Scientist: What is the target?

Colleague: It is mL53, a large ribosomal subunit protein from Galdieria, or possibly one domain of it. The site combines helices, strand edges and loops.

Scientist: The target sequence is MKLLPLSKLQKTLAQYRKPEILFRPVSKATVSFDPFDNNSASAREFLFHLRSRKVEKFLPNLVTEIEIFEKKESPRVKLEYVDGTQQHLVTSSMTLSDILSAIEQESRWKGEGMKTPSQLIMERKKKLSSRS

Our starting minibinder, the first parent sequence, is SKEKEVEKVKKYVKRAKTPEKKADLVNQFVEMAIYQVLDNPKEAEKALKLGEKLYKKLKKGKKLSKKEKKELIKVLKNSDDVMLKAYAKELEK

The predicted pose of the binder on its target:
Amino acid sequence: MKLLPLSKLQKTLAQYRKPEILFRPVSKATVSFDPFDNNSASAREFLFHLRSRKVEKFLPNLVTEIEIFEKKESPRVKLEYVDGTQQHLVTSSMTLSDILSAIEQESRWKGEGMKTPSQLIMERKKKLSSRS
Amino acid sequence: SKEKEVEKVKKYVKRAKTPEKKADLVNQFVEMAIYQVLDNPKEAEKALKLGEKLYKKLKKGKKLSKKEKKELIKVLKNSDDVMLKAYAKELEK
Repeated sequence: MKLLPLSKLQKTLAQYRKPEILFRPVSKATVSFDPFDNNSASAREFLFHLRSRKVEKFLPNLVTEIEIFEKKESPRVKLEYVDGTQQHLVTSSMTLSDILSAIEQESRWKGEGMKTPSQLIMERKKKLSSRS
Repeated sequence: SKEKEVEKVKKYVKRAKTPEKKADLVNQFVEMAIYQVLDNPKEAEKALKLGEKLYKKLKKGKKLSKKEKKELIKVLKNSDDVMLKAYAKELEK
């Protein structure tokens, strides 16, 4: 399986401009795949974004888990949300963009009213500035 | 869960018995390393070029030279990621 062109990886990263907002209502994510299955590429790409420095910095409490299949099974992404609900995606025919869109649709409304890490940082800076 | 990820990498390496799987393994870890440095285009390009070179060599059934292993290990250790470090350690064996 060949590496994607750098320009495509950069375009994919641009789609993830704010992963800290996308995963904000998520408490745990489990990515399950067979590393040598051609249909697992999008699940692996999703895992790599999930473990990016930005997500780790802004969402240190997000638990990520990897399952590596030893038998032929369809790749999957499982999301556990802070409200106790779950989302299950079978990703064999989904692109990374499809996976992100499915999560965004669910996460957008669950995340309404939640402050982003960036918003919390900015609010702290404003409080310190106004006190001085 | 993270303490068990080193064992998952060892299984990954053990399962890569064919030239194609060995090449795929290198590509997957190089891609992961590229994701860690995408905000630095020069480092990302270096890693991509190395990964393409090693992929072609491994797919033909050839072994990596000592120099090529060192270059790959350097790319993998450019990040604090547990899986990347574990793969680098497997390459040092």

Colleague: Every structure and outcome here is computed, not measured.

Scientist: If Y55F were made in the binder's third helix, would binding suffer?

Colleague: No, it is predicted to hold steady. Tyr55 grazes target Met1 and Lys2, while phenylalanine rests against Met1, so the hydroxyl seems dispensable here. The parent sequence stays.

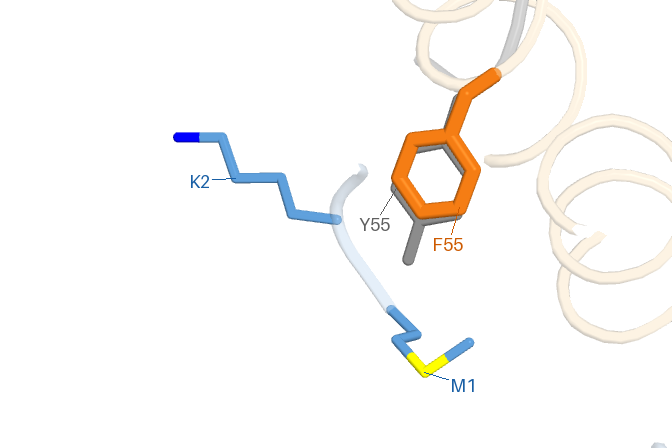
Y55F beside target Met1 and Lys2, with the old side chain gray, the new one orange and target residues blue. These views use one predicted model apiece and draw its polar contacts as dashes; the text follows the consensus of the predictions, so the two can differ.

Scientist: In which direction does L38D, in a loop, push binding?

Colleague: Nowhere; predicted binding stays put. Contact with target Leu13 gives way to contact with Arg53, perhaps an even trade. Leucine remains.

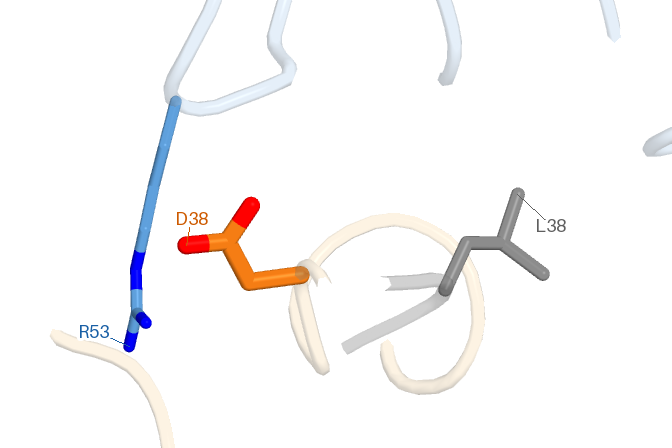
L38D near target Arg53, with the old binder laid onto the new pose.

Scientist: What's the binding outcome of Q36I, in the second helix?

Colleague: A predicted reduction, so it is dropped. Gln36 hydrogen-bonds through its backbone to target Arg53, and the variant has no reliable placement. Isoleucine keeps that backbone, so the cause is unclear.

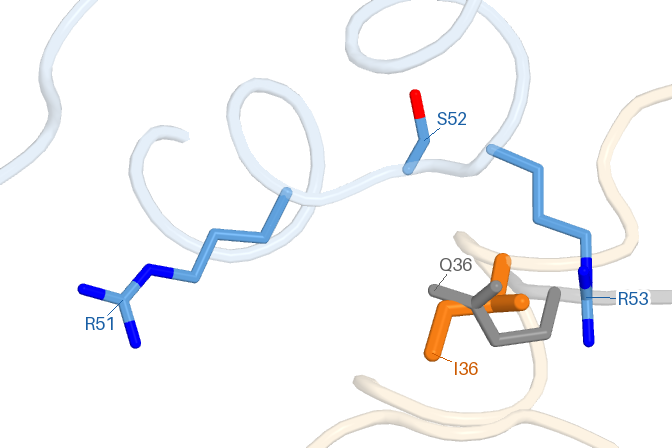
Q36I beside target Arg51, Ser52 and Arg53.

Scientist: Is M32F, in that helix, favourable or unfavourable?

Colleague: Favourable, the prediction says, and it joins the parent sequence. Methionine lies against target Phe48; phenylalanine also reaches Arg51. A flat ring plausibly suits both aromatic and arginine neighbours.

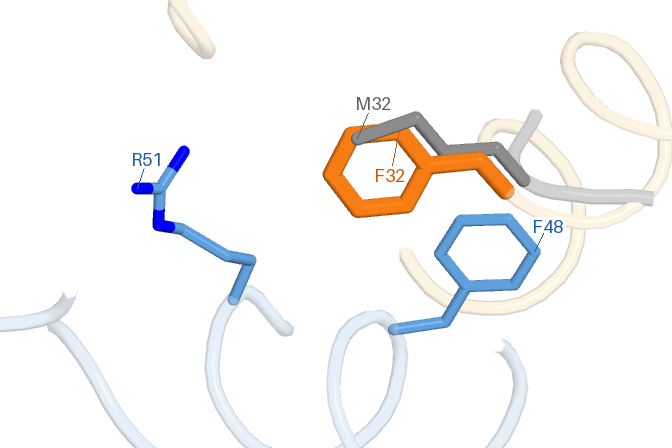
M32F with target Phe48 and Arg51.

Scientist: One turn along, is Y35F a stronger binder than the parent sequence, or weaker?

Colleague: Neither; it is modelled as equivalent and not kept. The ring loses target Leu13 but retains Leu9, Phe48 and His49, suggesting the hydroxyl adds little.

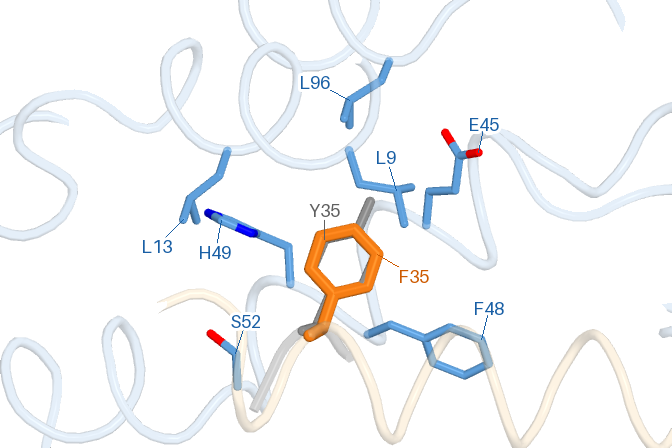
Y35F among target Leu9, Leu13, Phe48 and His49.

Scientist: Would binding suffer with Q28R, also in the second helix?

Colleague: Yes, badly, by prediction, so glutamine stays. It hydrogen-bonds to target Pro35's backbone and lies against Arg44. The variant finds no convincing fit, possibly because two arginines repel.

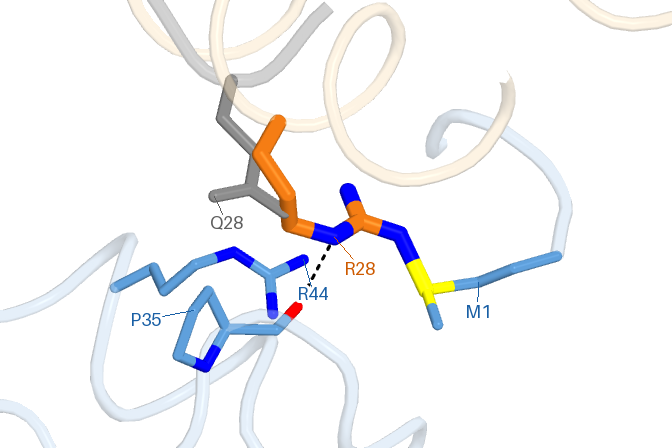
Q28R near target Met1, Pro35 and Arg44.

Scientist: Which way does F32D push binding?

Colleague: Sharply downward in the prediction, and it is discarded. The ring's contacts with target Phe48 and Arg51 go, with no dependable arrangement replacing them. A small, charged side chain probably cannot cover this patch.

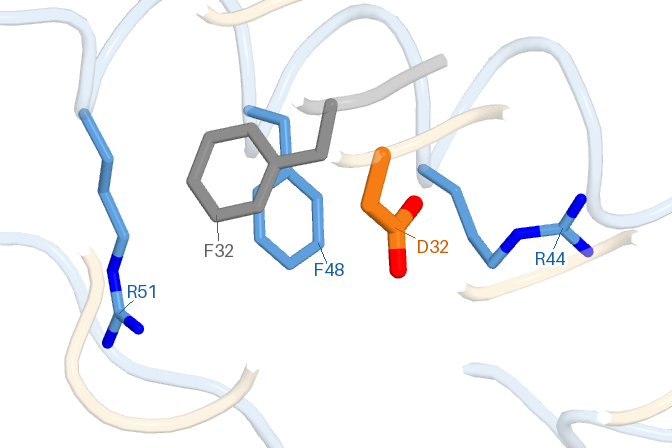
F32D near target Arg44, Phe48 and Arg51.

Scientist: What comes of E5M, Y12S and A16H, in and just after the first helix?

Colleague: A large predicted reduction; none is kept. In the parent sequence, Glu5 forms a salt bridge with target Arg51, Tyr12 meets Pro35 and Phe36, and Ala16 touches Phe36. The variant's position is uncertain, and blame cannot be divided.

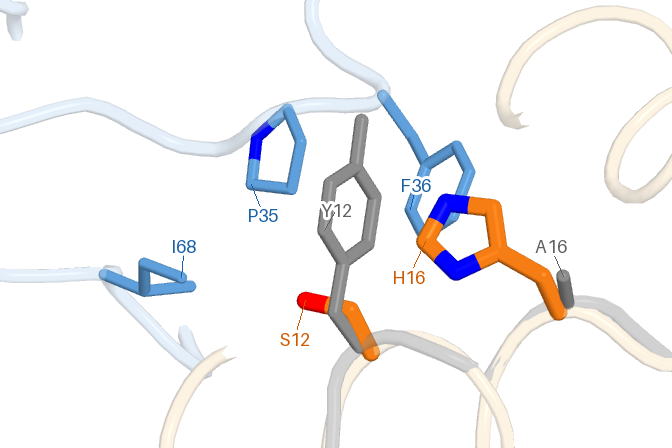
Y12S and A16H near target Pro35, Phe36 and Ile68, with the variant laid onto the earlier pose.

Scientist: Are R15E, A16Q and L48N together favourable?

Colleague: They are predicted to be very unfavourable, with no trustworthy placement, and are dropped. Binder Arg15, in the first helix, pairs with target Asp34 and hydrogen-bonds to Phe69's backbone. Binder Ala16 touches Phe36, and Leu48, in the third helix, meets target Leu3, Pro5 and Leu6. Reversing the charge beside Asp34 is one possible cause.

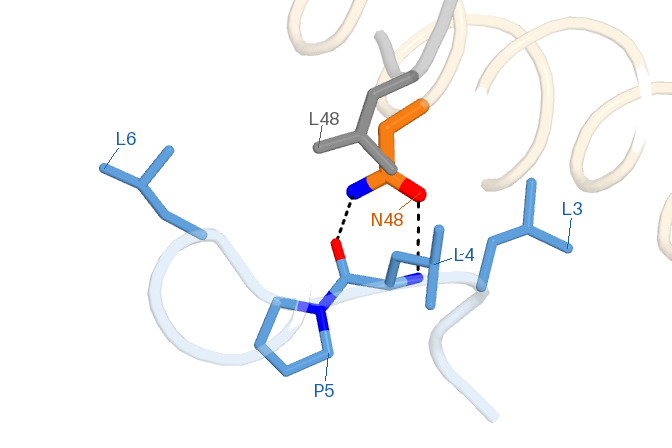
L48N beside target Leu3, Leu4, Pro5 and Leu6.

Scientist: Do R15K, F32M and Y35I make a stronger binder or a weaker one?

Colleague: A much weaker one, computationally, so the parent sequence stands. Lysine stays positive but loses the links to target Asp34 and Phe69. Isoleucine loses target Leu13 and His49, while methionine retains Phe48 and Arg51 but undoes an earlier gain. All may contribute.

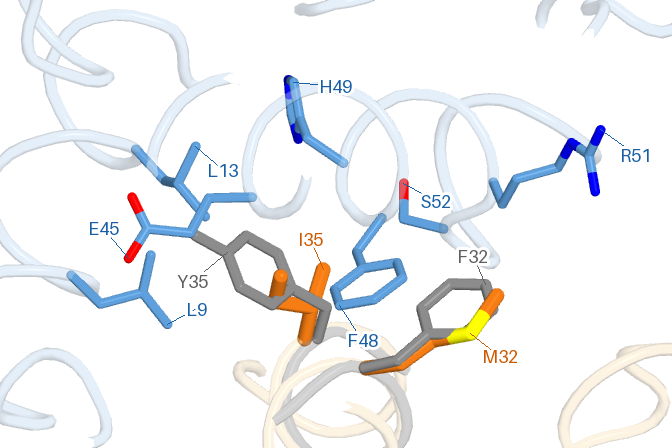
Y35I and F32M near target Leu9, Phe48, His49 and Arg51.

Scientist: If Y12W were made in the first helix, would binding suffer?

Colleague: No, predicted binding improves greatly, and tryptophan is carried forward. Tyrosine meets target Pro35 and Phe36; tryptophan adds Phe33, Arg44, Phe48, Ile66 and Ile68. Its larger ring system apparently fills a mostly hydrophobic hollow. Binder Lys8, Lys11 and Asp24 gain contacts too.

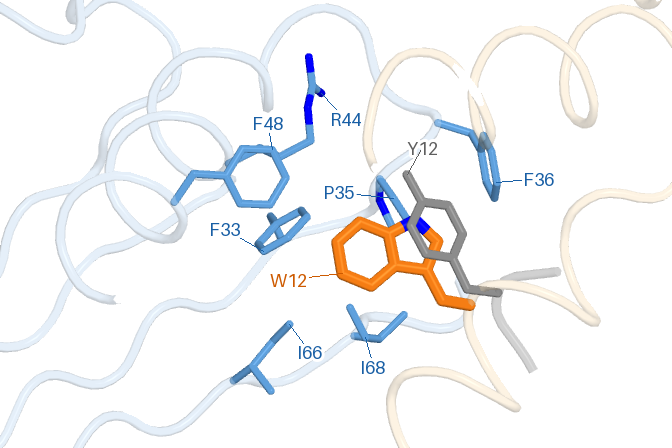
Y12W among target Phe33, Pro35, Phe36, Arg44, Phe48, Ile66 and Ile68.

Scientist: Where do W12Y, with V30F and E52K in the second and third helices, push binding?

Colleague: Steeply downward, as modelled; all are discarded. Tyrosine retreats to target Pro35 and Phe36, while the other positions at most brush Leu3. Given the previous trial, losing tryptophan likely explains much of this.

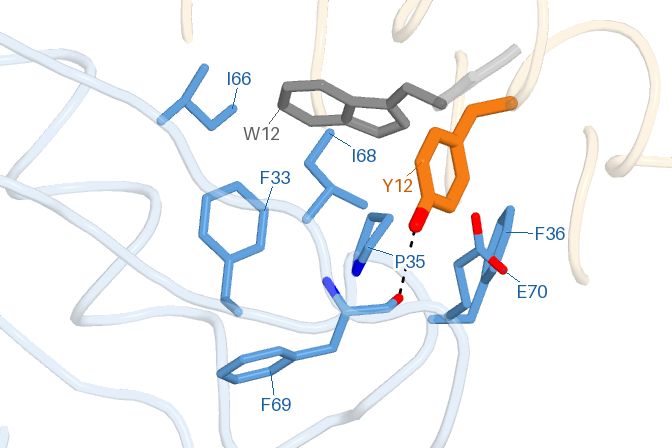
W12Y near target Phe33, Pro35, Phe36, Ile66 and Ile68.

Scientist: What's the outcome of E5L, with G51A and K56A in the third helix?

Colleague: No meaningful predicted shift, so none is adopted. Leucine trades the salt bridge to target Arg51 for hydrophobic contact with Ile66, which may compensate. The alanines hardly engage the target.

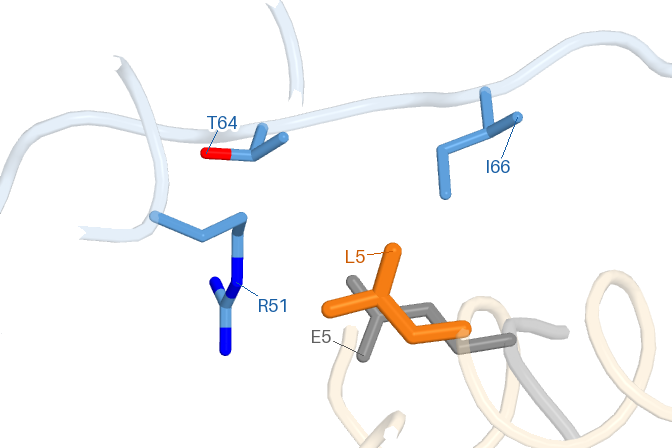
E5L near target Arg51, Thr64 and Ile66.

Scientist: Is E31S, in the second helix, favourable or unfavourable?

Colleague: Neither; it looks neutral in the prediction, and glutamate stays. Serine still touches target Phe48 but sheds both an attraction to Arg44 and a repulsion from Glu45, which may cancel.

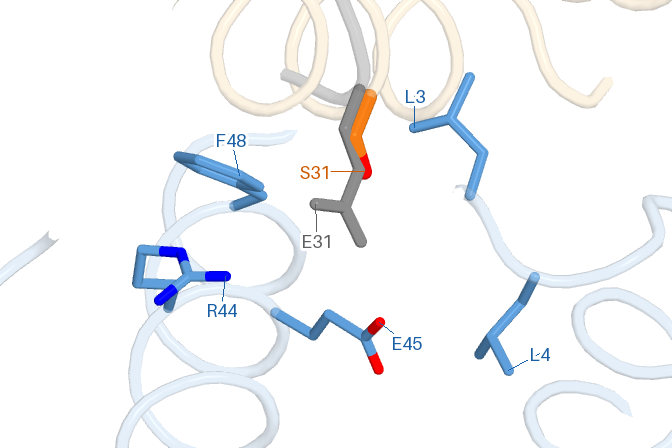
E31S near target Arg44, Glu45 and Phe48.

Scientist: Is the variant with R15H, D81W and M83W stronger or weaker?

Colleague: Far weaker, by prediction, and it is set aside. Binder Arg15 pairs with target Asp34, while loop residue Asp81 and fifth-helix Met83 engage target Arg51. No credible complex emerges; lost salt bridges or added bulk could be responsible.

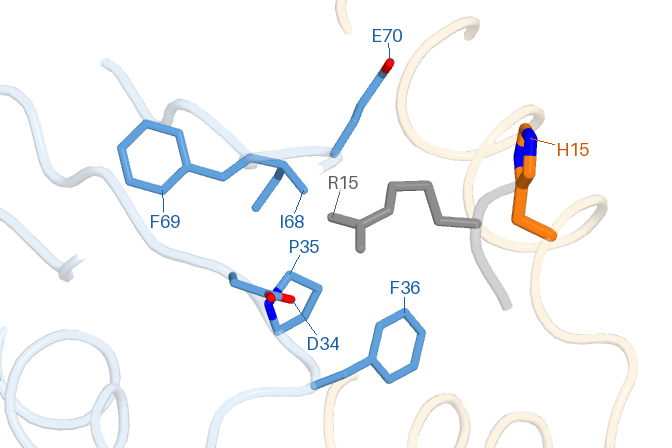
R15H near target Asp34, Phe36, Phe69 and Glu70.

Scientist: Would binding suffer with L38E?

Colleague: Yes, it is expected to, so leucine stays. It rests on target Leu9, whereas glutamate only skims Leu13, Ser52 and Lys54, and binder Asp81 loses its salt bridge. Aspartate was tolerated in an earlier parent sequence, so charge alone is a poor explanation.

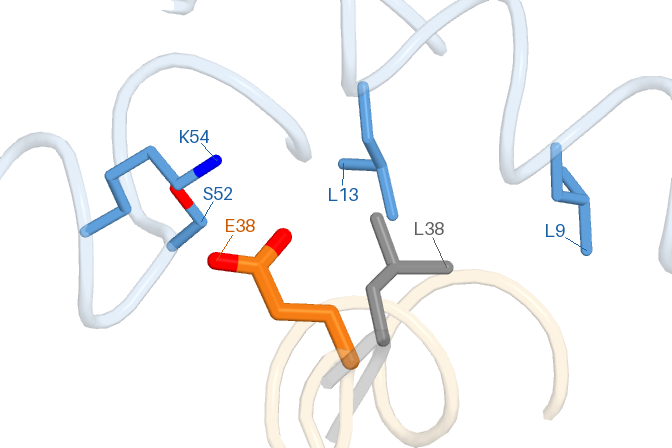
L38E near target Leu9, Leu13, Ser52 and Lys54.

Scientist: In which direction does Y35L push binding?

Colleague: Predicted binding stays level, and tyrosine remains. Leucine keeps target Phe48 but loses Leu9, Leu13 and His49. Binder Leu38 picks up target Gln10 and Leu13, perhaps compensating.

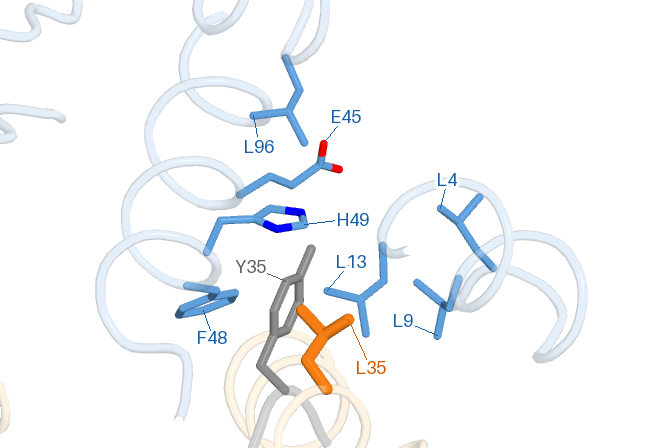
Y35L near target Leu9, Leu13, Phe48 and His49.

Scientist: What results from K11P, in the first helix?

Colleague: A large predicted reduction; it is not kept. Lysine lies along target Ile68 and pairs with Glu70, while proline holds neither. It may also distort the helix, since binder Trp12 loses target Phe48.

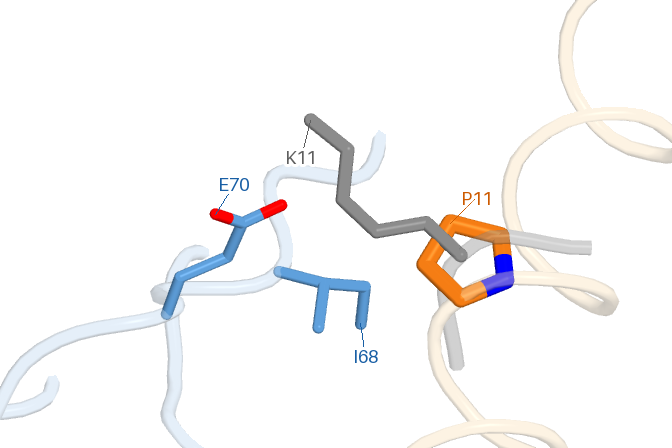
K11P near target Ile68 and Glu70.

Scientist: Are N27L, Y35F and L48Q, across the second and third helices, favourable?

Colleague: Favourable, as computed, and all are carried forward. Leu27 keeps target Leu3 and adds hydrophobic Met1. Phe35 exchanges target Leu13 for Glu45. Gln48 keeps target Leu3, adds Leu6 and hydrogen-bonds to Leu4's backbone. Y35F alone was neutral earlier, hinting at the other changes, but neither is isolated.

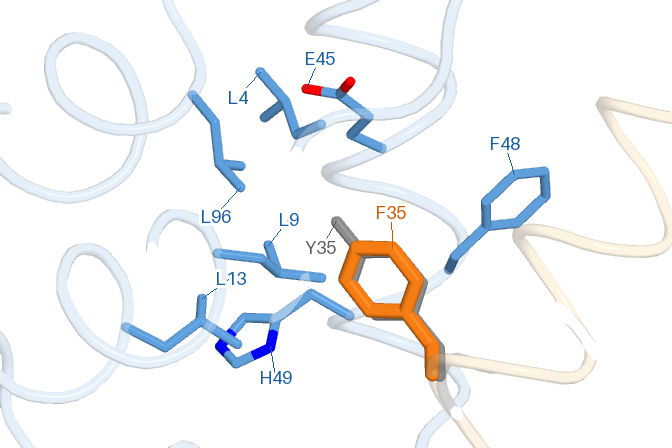
Y35F among target Leu9, Leu13, Glu45, Phe48 and His49.

Scientist: Which design is best overall?

Colleague: That one, carrying Y12W, N27L, M32F, Y35F and L48Q, and predicted to bind far better than the start. Its sequence is SKEKEVEKVKKWVKRAKTPEKKADLVLQFVEFAIFQVLDNPKEAEKAQKLGEKLYKKLKKGKKLSKKEKKELIKVLKNSDDVMLKAYAKELEK

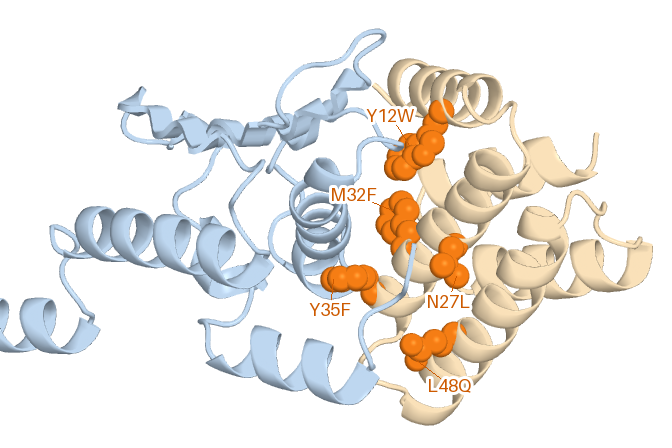
The final complex, with the target pale blue, the binder pale orange and changed side chains as orange spheres.

Scientist: What does this target want from a binder?

Colleague: The predictions chiefly favor tryptophan at binder position 12, between target Pro35, Phe48 and Ile68, and phenylalanine at 32, against Phe48 and Arg51. They support keeping binder Gln28 beside target Pro35, Lys11 beside Glu70 and, less certainly, Arg15 beside Asp34. Binder Leu27 and Gln48 suit the target's N-terminal stretch, though only as part of a group. Position 35 accepts tyrosine, phenylalanine or leucine, and 31 and 55 have some latitude. The predictions disfavor proline at 11, arginine at 28, aspartate at 32, isoleucine at 36, glutamate at 38 and a return to tyrosine at 12.